The site on this GCN5-related N-acetyltransferase from Sulfobacillus posed a mixed chemical problem: a tryptophan and several leucines lay among arginines, histidines and polar loops. A binder had to cover nonpolar surface while accommodating the charges and hydrogen-bonding groups around it. All structures and outcomes described here were computed, and none was measured.

Target sequence: MHLMDHGPYRRLRRLEPGDVARLMEWDNDPEIYQLTGKKFSYELDPKRWWLSLHEDNRRLALGIVNDQQELIGDVELEHITWRAREAELRVSIGDKRYWNQGMGGEAVSEMLMIAFGPLGLEKIYLRVRHDNPRAIRVYQKVGFQPVGRLKATGHLAGMADLILMEVTPKTYQPWKVRAASALWFRTPVS

Starting minibinder, 66 residues: MTPEEIIKGMPPEDAWRVVLMRLIANDDKVFLKKLLKANRKIAPPDLQKKADEYIKELEKQIEEEQ

Structure prediction before any mutation:
Amino acid sequence: MHLMDHGPYRRLRRLEPGDVARLMEWDNDPEIYQLTGKKFSYELDPKRWWLSLHEDNRRLALGIVNDQQELIGDVELEHITWRAREAELRVSIGDKRYWNQGMGGEAVSEMLMIAFGPLGLEKIYLRVRHDNPRAIRVYQKVGFQPVGRLKATGHLAGMADLILMEVTPKTYQPWKVRAASALWFRTPVS
Amino acid sequence: MTPEEIIKGMPPEDAWRVVLMRLIANDDKVFLKKLLKANRKIAPPDLQKKADEYIKELEKQIEEEQ
């Protein structure tokens, strides 16, 4: 086994220090923030954020790229509990030109292959707004199943409820992609 | 805090999976070499030889970039 083998992860790449400013800009866009719940406040600077990725043993972040290998978003595993073999997944396509084109689903699928494979995790969960049916459908296609609902009450009144979803190696269903997009099987022409 | 300090005190199995996560996420060859050298002993015994081979590969790539 090659220790650096990422397998056939073509939608994902390693983040670079130069990516951080773009990711922060996207996450501070009100339209994106409303959909993801992910917040990069102006209080975080790019250097602190970048450093935290290298120092936090419970977090993995990768960039999402288009077919021209340009950065369009990111996918993360957060709150990894190594003993329990669990983590939270977050995904964001910051480049709105690439919304609704299946690239988010591909990125999630590839991150789950990393999570269940080399990282040996056994359950991945996420929280998604109940009023985001497209995202919920994408997650269901890769094998996430709803397991709870977090009501927006009290201090959170006026915010959408969150649906808690989970996926395991048993329920995981690889994202259906065109043959050219399925490069993680290392087939040069199929 | 150094990569060694970050995983200090973790059970060896958990610490090795953190090392794998860092290898997946980072392409800084100098950092990866330091990480592997510092944590070689916690690798499963059957992977220690591969870790040593990869350290040699990283050293070669670092020299070629200079």

The starting binder met the target mainly through the second of its four helices. Each mutant was made from the best binder so far, called the baseline, and compared with it.

## Mutant 1: positions 7 and 51

The binder received glycine in place of Ile7 in helix 1 and glutamate in place of Ala51 in helix 4. The old residues had only grazed target Asn57 and Leu3, respectively. The mutant scored about level with the baseline and was not kept. The binder shifted, Gly7 made no lasting contact, and Glu51 merely brushed target Gly117 and Pro118, suggesting that both positions were peripheral.

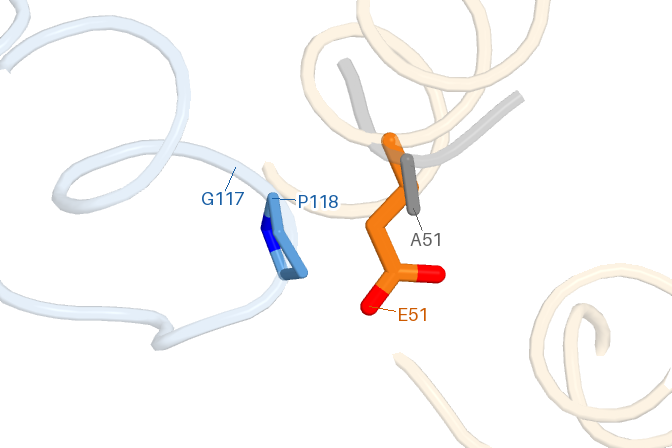
Glutamate (orange) in place of Ala51 (gray) near target Gly117 and Pro118 (blue), with the old binder laid onto the new pose. Here and below, any dashes link polar atoms that lie close in one sampled model; the discussion ignores those that don't recur across predictions.

## Mutant 2: position 23

Proline went in place of Leu23, a helix 2 residue that lay against target Met4 and hydrogen-bonded through its backbone to target Arg14. The modelled interface deteriorated sharply, and the binder could not be placed reliably. Proline lacks an amide hydrogen and restricts the backbone, so it probably distorted this part of the helix.

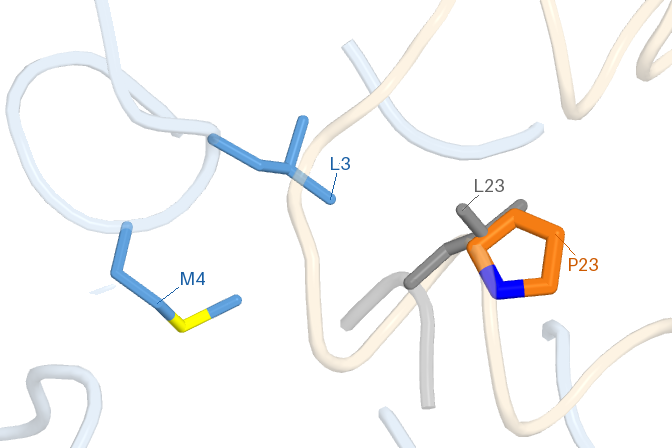
Proline in place of Leu23, with target Leu3 and Met4.

## Mutant 3: position 26

In the loop after helix 2, phenylalanine stood in place of Asn26, which had scarcely reached target Arg14 and His54. This mutant scored above the baseline and replaced it. Phe26 settled against target Trp50, Leu53 and His54, and its backbone hydrogen-bonded to target Arg14. Binder Phe31 also gained contact with that histidine. Burial of this helical patch apparently outweighed the hydrogen bonds and packing lost by binder Arg22.

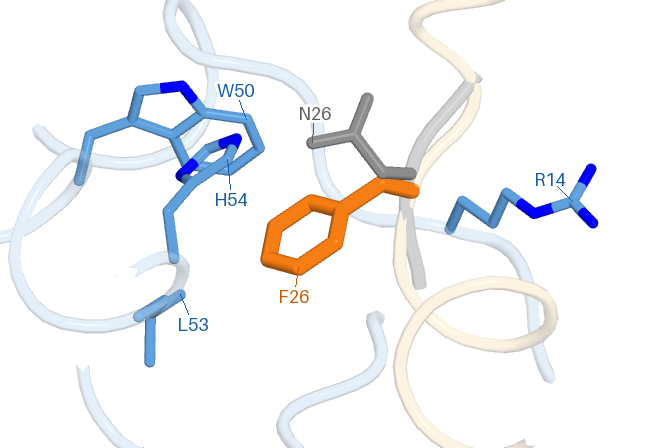
Phenylalanine in place of Asn26, with target Arg14, Trp50, Leu53 and His54.

## Mutant 4: positions 14 and 20

Helix 2 took threonine in place of Asp14 and tyrosine in place of Leu20. The aspartate had touched target Trp82 and formed a salt bridge with target Arg85, while the leucine skimmed target Pro118 and Leu119. A weaker binder was expected. Thr14 still met the tryptophan and Tyr20 reached target Pro118 and Phe185, but the binder moved. The loss of its salt bridges from both Asp14 and Glu13 may have contributed.

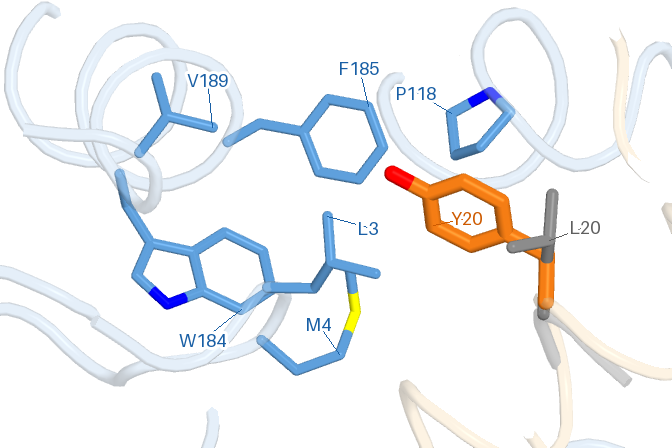
Tyrosine in place of Leu20, with target residues including Leu3, Pro118 and Phe185.

## Mutant 5: position 21

Tryptophan was put in place of Met21, which extended from helix 2 among target Asn57, Arg59, Leu60 and Trp82. The mutant scored far below the baseline. No dependable arrangement of the complex emerged, possibly because a rigid double ring could not fit where flexible methionine had.

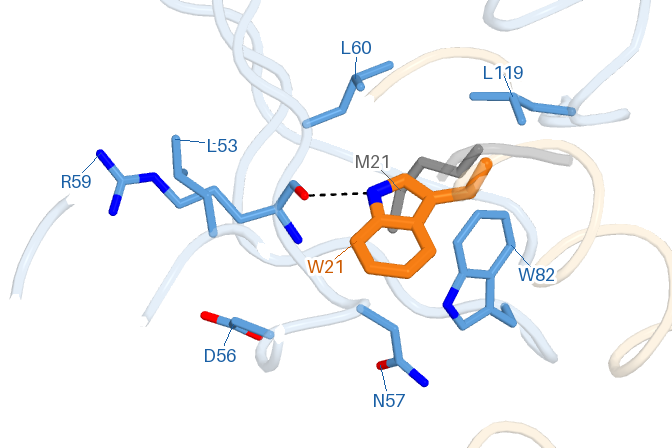
Tryptophan in place of Met21, with target residues including Asn57, Arg59, Leu60 and Trp82.

## Mutant 6: positions 14 and 23

Arginine in place of Asp14 was paired with phenylalanine in place of Leu23. The aspartate had engaged target Trp82 and Arg85, and the leucine's backbone had bonded to target Arg14. The modelled interface deteriorated greatly. Phe23 preserved the backbone bond, but the new arginine gave up the salt bridge and sat near target Arg83. Charge repulsion was a plausible cause, although neither mutation was tested alone.

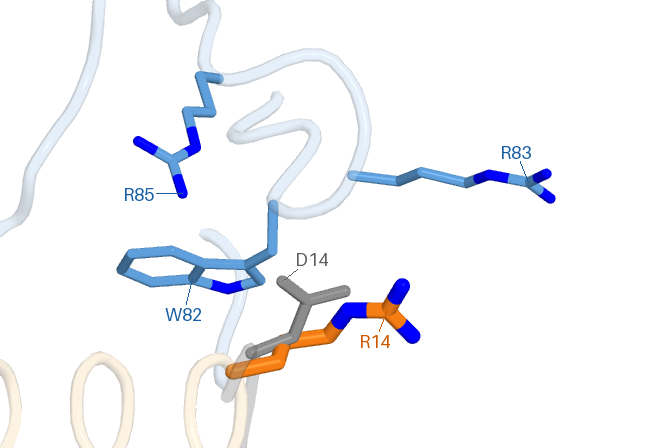
Arginine in place of Asp14, with target Trp82, Arg83 and Arg85.

## Mutant 7: positions 18 and 22

Helix 2 carried leucine in place of Val18, which had touched target Asn57 and Trp82, and tyrosine in place of Arg22, which had hydrogen-bonded to the backbone of target His54. Expected to be a stronger binder, this mutant became the baseline. The new residues preserved those interactions, and Tyr22 also lay against target Asn57. Binder Arg17 and Leu20 gained contact with target Gly120 and Pro118, respectively, suggesting that the two mutations together seated the helix more snugly.

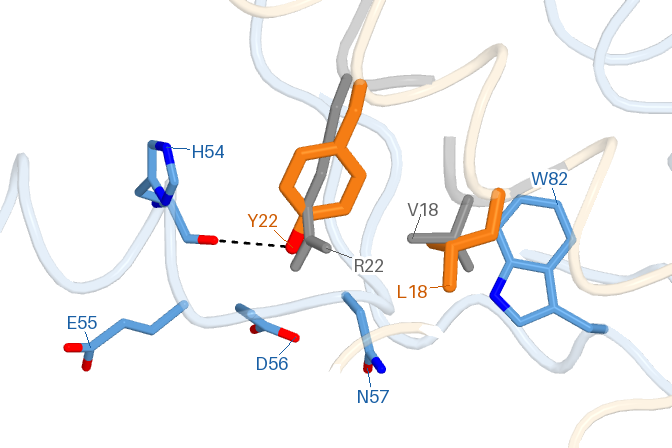
Tyrosine in place of Arg22 and leucine in place of Val18, with target His54 through Asn57 and Trp82.

## Mutant 8: positions 18 and 21

The mutations were arginine in place of Leu18 and serine in place of Met21. Both old residues had contacted target Asn57 and Trp82, and the methionine also reached target Arg59, Leu60 and Leu119. The pair scored far below the baseline. In an altered pose, Arg18 hydrogen-bonded to the backbone of target His54, while Ser21 touched only the tryptophan. New polar contacts seemingly could not repay the lost nonpolar packing.

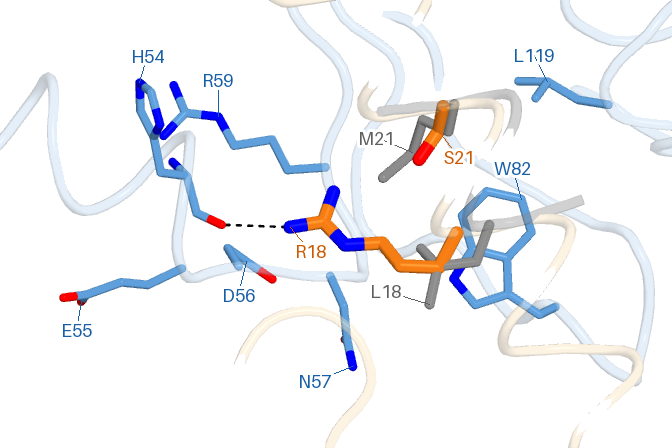
Serine in place of Met21 and arginine in place of Leu18, with target residues including His54, Asn57 and Trp82.

## Mutant 9: position 54

Lysine went in place of binder Tyr54, a helix 4 residue with no persistent target contact in the baseline. A much weaker binder was predicted. The lysine touched target Met4, but the pose changed and binder Phe31 left target His54. The tyrosine may have supported the binder's own fold, which interface contacts could not establish.

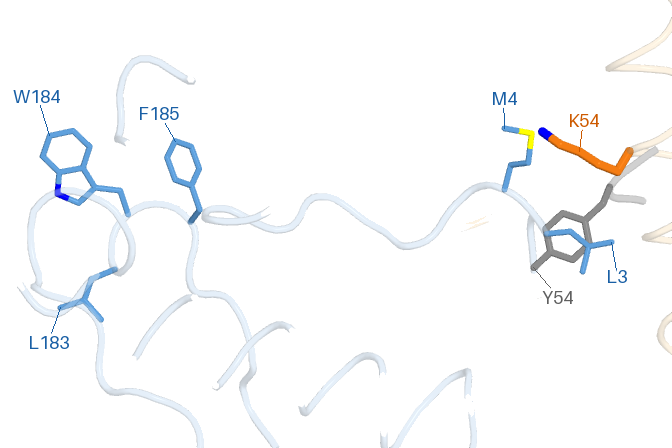
Lysine in place of Tyr54, with target Leu3, Met4 and Leu183 through Phe185.

## Mutant 10: position 31

Helix 3 received glutamine in place of Phe31, whose ring had rested on target His54. The modelled interface deteriorated severely, leaving the binder's position uncertain. A polar amide was probably a poor substitute for the ring, whether against the histidine or within the binder.

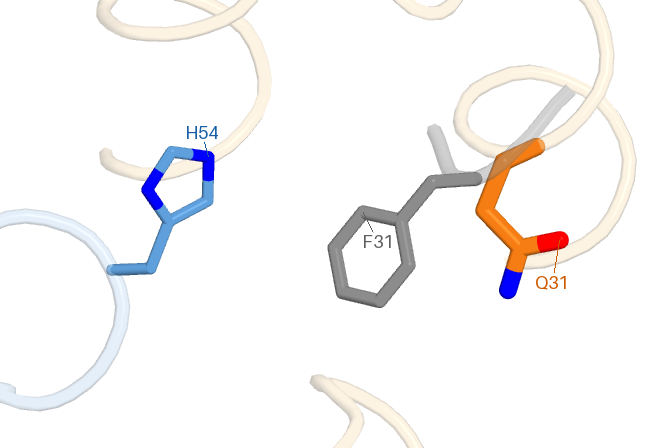
Glutamine in place of Phe31, with target His54.

## Mutant 11: positions 6 and 57

Asparagine in place of Ile6, in helix 1, accompanied tryptophan in place of Glu57, in helix 4. The isoleucine's backbone had bonded to target Asn57, and the glutamate had grazed target Met1. This mutant scored far below the baseline. Asn6 hydrogen-bonded to the backbone of target Glu55, while Trp57 hardly reached target His2. The binder shifted, and its Tyr22 and Phe31 lost their contacts, which likely contributed.

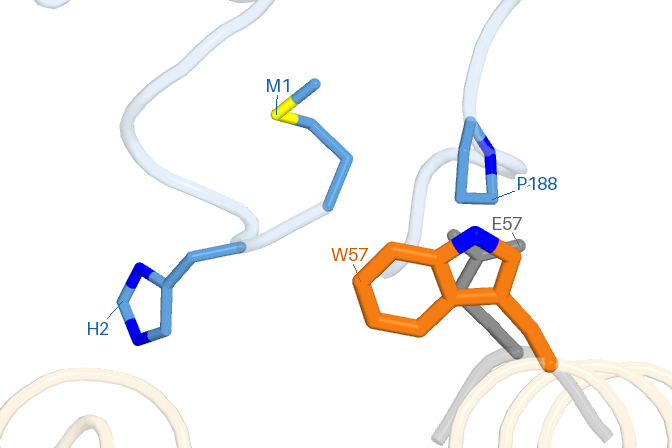
Tryptophan in place of Glu57 near target Met1, His2 and Pro188, with the old binder laid onto the new pose.

## Mutant 12: positions 22 and 29

Leucine stood in place of Tyr22, a partner of target His54 and Asn57, and proline in place of Lys29, a helix 3 residue without a regular target partner. The result was expected to be a far weaker binder, and no convincing pose was found. Loss of the tyrosine, backbone strain from proline, or both could have been responsible.

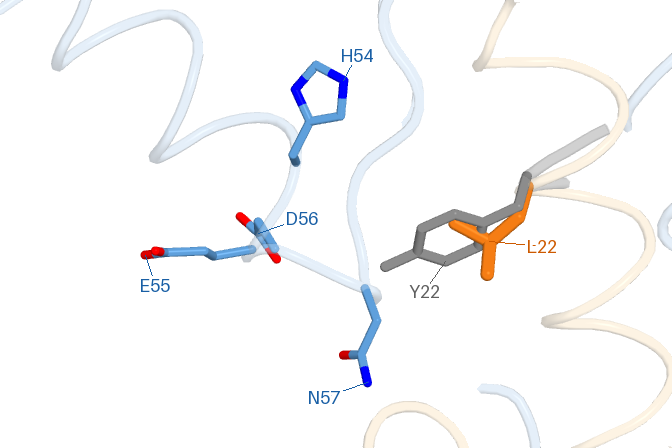
Leucine in place of Tyr22, with target His54 through Asn57.

## Mutant 13: positions 37 and 39

Helix 3 took glutamate in place of Lys37 and phenylalanine in place of Asn39, neither of which had consistently touched the target. The modelled interface improved, and both mutations entered the baseline. The new residues made no lasting target contact either, although binder Gln61 gained a hydrogen bond to target His2 and binder Arg17 left target Gly120. An indirect effect through the fold was possible, but the contacts gave no clear explanation.

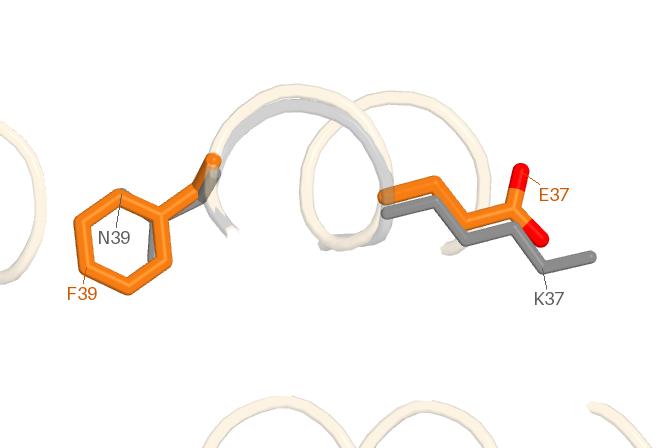
Glutamate in place of Lys37 and phenylalanine in place of Asn39, with no target residue near enough to draw.

## Mutant 14: positions 26 and 61

Glutamate in place of Phe26 came with tyrosine in place of Gln61, in helix 4. The phenylalanine had covered target Leu53 and His54, and the glutamine had hydrogen-bonded to target His2. The mutant scored below the baseline. Glu26 hydrogen-bonded to target His54 but lost the ring's packing, while Tyr61 lay against target Met1 without the glutamine's bond. Either exchange might have been costly.

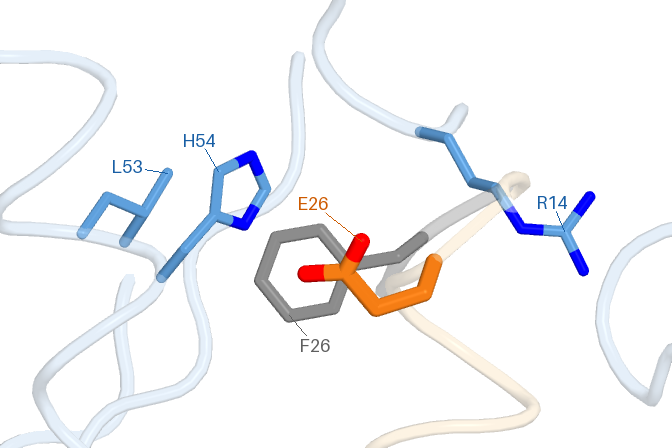
Glutamate in place of Phe26, with target Arg14, Leu53 and His54.

## Mutant 15: positions 18 and 23

Phenylalanine went in place of both Leu18, which had bridged target Asn57 and Trp82, and Leu23, whose backbone bonded to target Arg14. A large deterioration of the modelled interface followed. Phe23 kept its bond and reached target Met4, but Phe18 lost the tryptophan and binder Tyr22 lost its hydrogen bond. The bulkier rings may have disturbed the fit of helix 2.

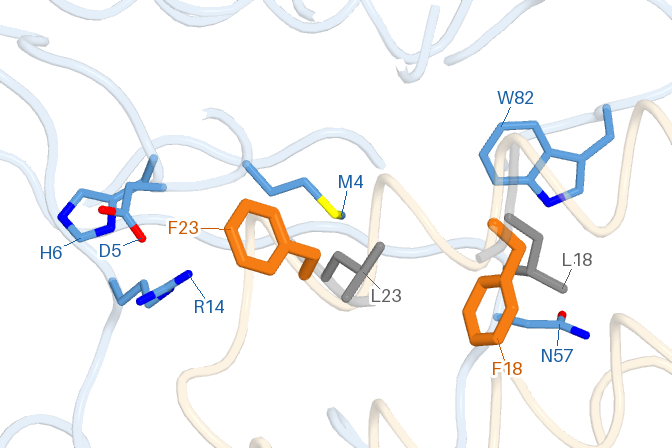
Phenylalanine in place of Leu23 and Leu18, with target residues including Met4, Arg14, Asn57 and Trp82.

## Mutant 16: position 17

Helix 2 received phenylalanine in place of Arg17, which had lain against target Trp82 and Leu119, close to the like charge of target Arg85. The mutant was expected to be a weaker binder. Phe17 kept that packing and added target Arg85, Pro118 and Gly120, yet binder Leu20, Met21 and Ile24 each lost a contact. The ring seemed to gain ground at its neighbors' expense.

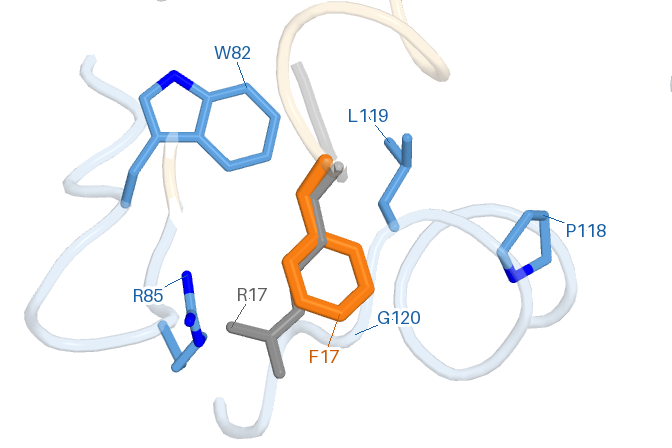
Phenylalanine in place of Arg17, with target Trp82, Arg85 and Pro118 through Gly120.

## Mutant 17: positions 21 and 26

Isoleucine in place of Met21 was combined with glycine in place of Phe26. The methionine had touched target Asn57, Arg59, Leu60, Trp82 and Leu119, and the ring target Leu53 and His54. This combination scored far below the baseline. Ile21 reached only target Leu60, and Gly26 retained just its backbone bond to target Arg14. Stripping packing from both patches was the likely cause.

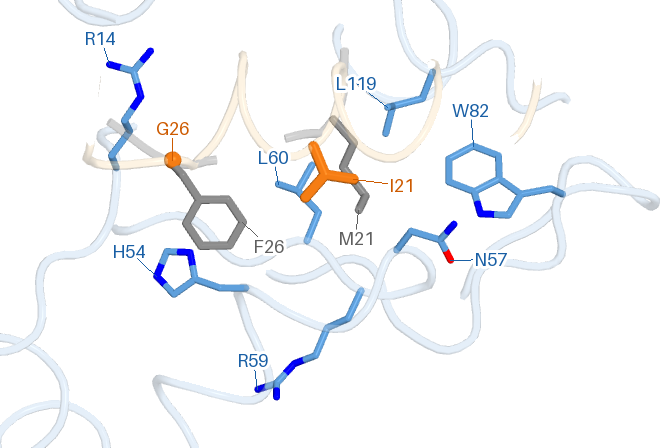
Isoleucine in place of Met21 and glycine in place of Phe26, with target residues including Arg14, His54, Leu60 and Trp82.

## Mutant 18: positions 14 and 17

The binder carried glutamate in place of Asp14 and tryptophan in place of Arg17. Both old residues had touched target Trp82, and the arginine also target Leu119. The modelled interface deteriorated steeply. Glu14 added contact with target Arg83, and Trp17 with target Arg85 and Gly120, while binder Phe26 lost target Leu53. These changes did not readily explain so large a decline.

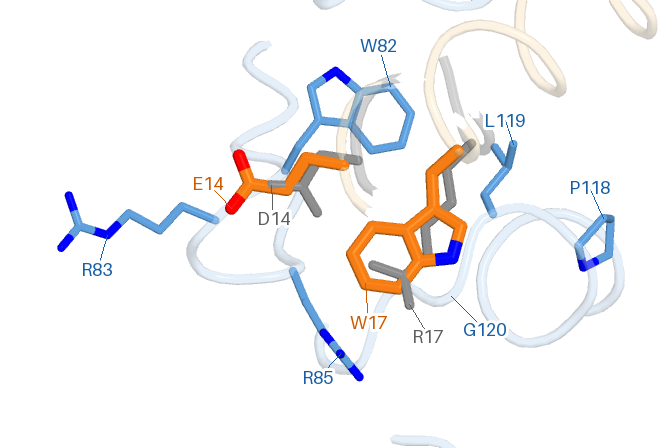
Tryptophan in place of Arg17 and glutamate in place of Asp14, with target Trp82, Arg83, Arg85 and Pro118 through Gly120.

## What the site favored

The best design was mutant 13, which scored far above the starting binder and carried the new residues Leu18, Tyr22, Phe26, Glu37 and Phe39.

Final sequence: MTPEEIIKGMPPEDAWRLVLMYLIAFDDKVFLKKLLEAFRKIAPPDLQKKADEYIKELEKQIEEEQ

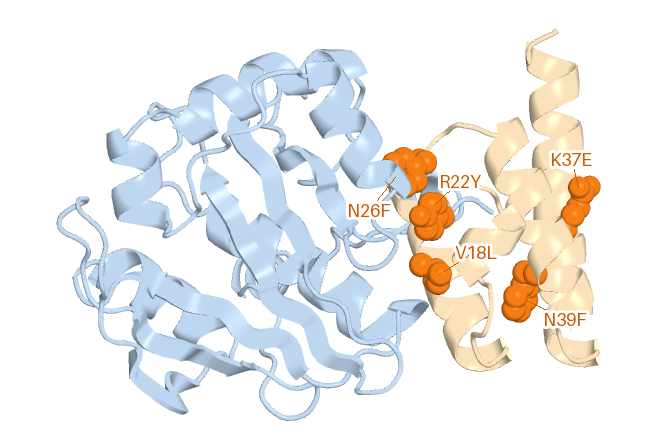
The final complex, with the target pale blue, the binder pale orange and the side chains that differ from the start as orange spheres.

The predictions favored closely fitted nonpolar side chains along helix 2 and the following loop. Flexible Met21 lay at the center, among target Asn57, Arg59, Leu60, Trp82 and Leu119. Beside it, Leu18 and Tyr22, which arrived together, engaged target Trp82, Asn57 and the His54 backbone. Binder Leu20 and Ile24 covered the patch around target Leu3 and Pro118, while the backbone at positions 23, 24 and 26 hydrogen-bonded to target Arg14. Phenylalanine was preferred at positions 26 and 31, and tyrosine over lysine at binder position 54.

The predictions disfavored proline at position 23, tryptophan at 21 and phenylalanine in place of Arg17. Mutants that replaced Asp14, shortened Met21, or put phenylalanine at 23 or tryptophan at 17 also scored lower, though always with a second mutation present. Extra bulk or contact was thus no guarantee of improvement: the modelled site favored side chains that covered its nonpolar patches while leaving the central helix well seated.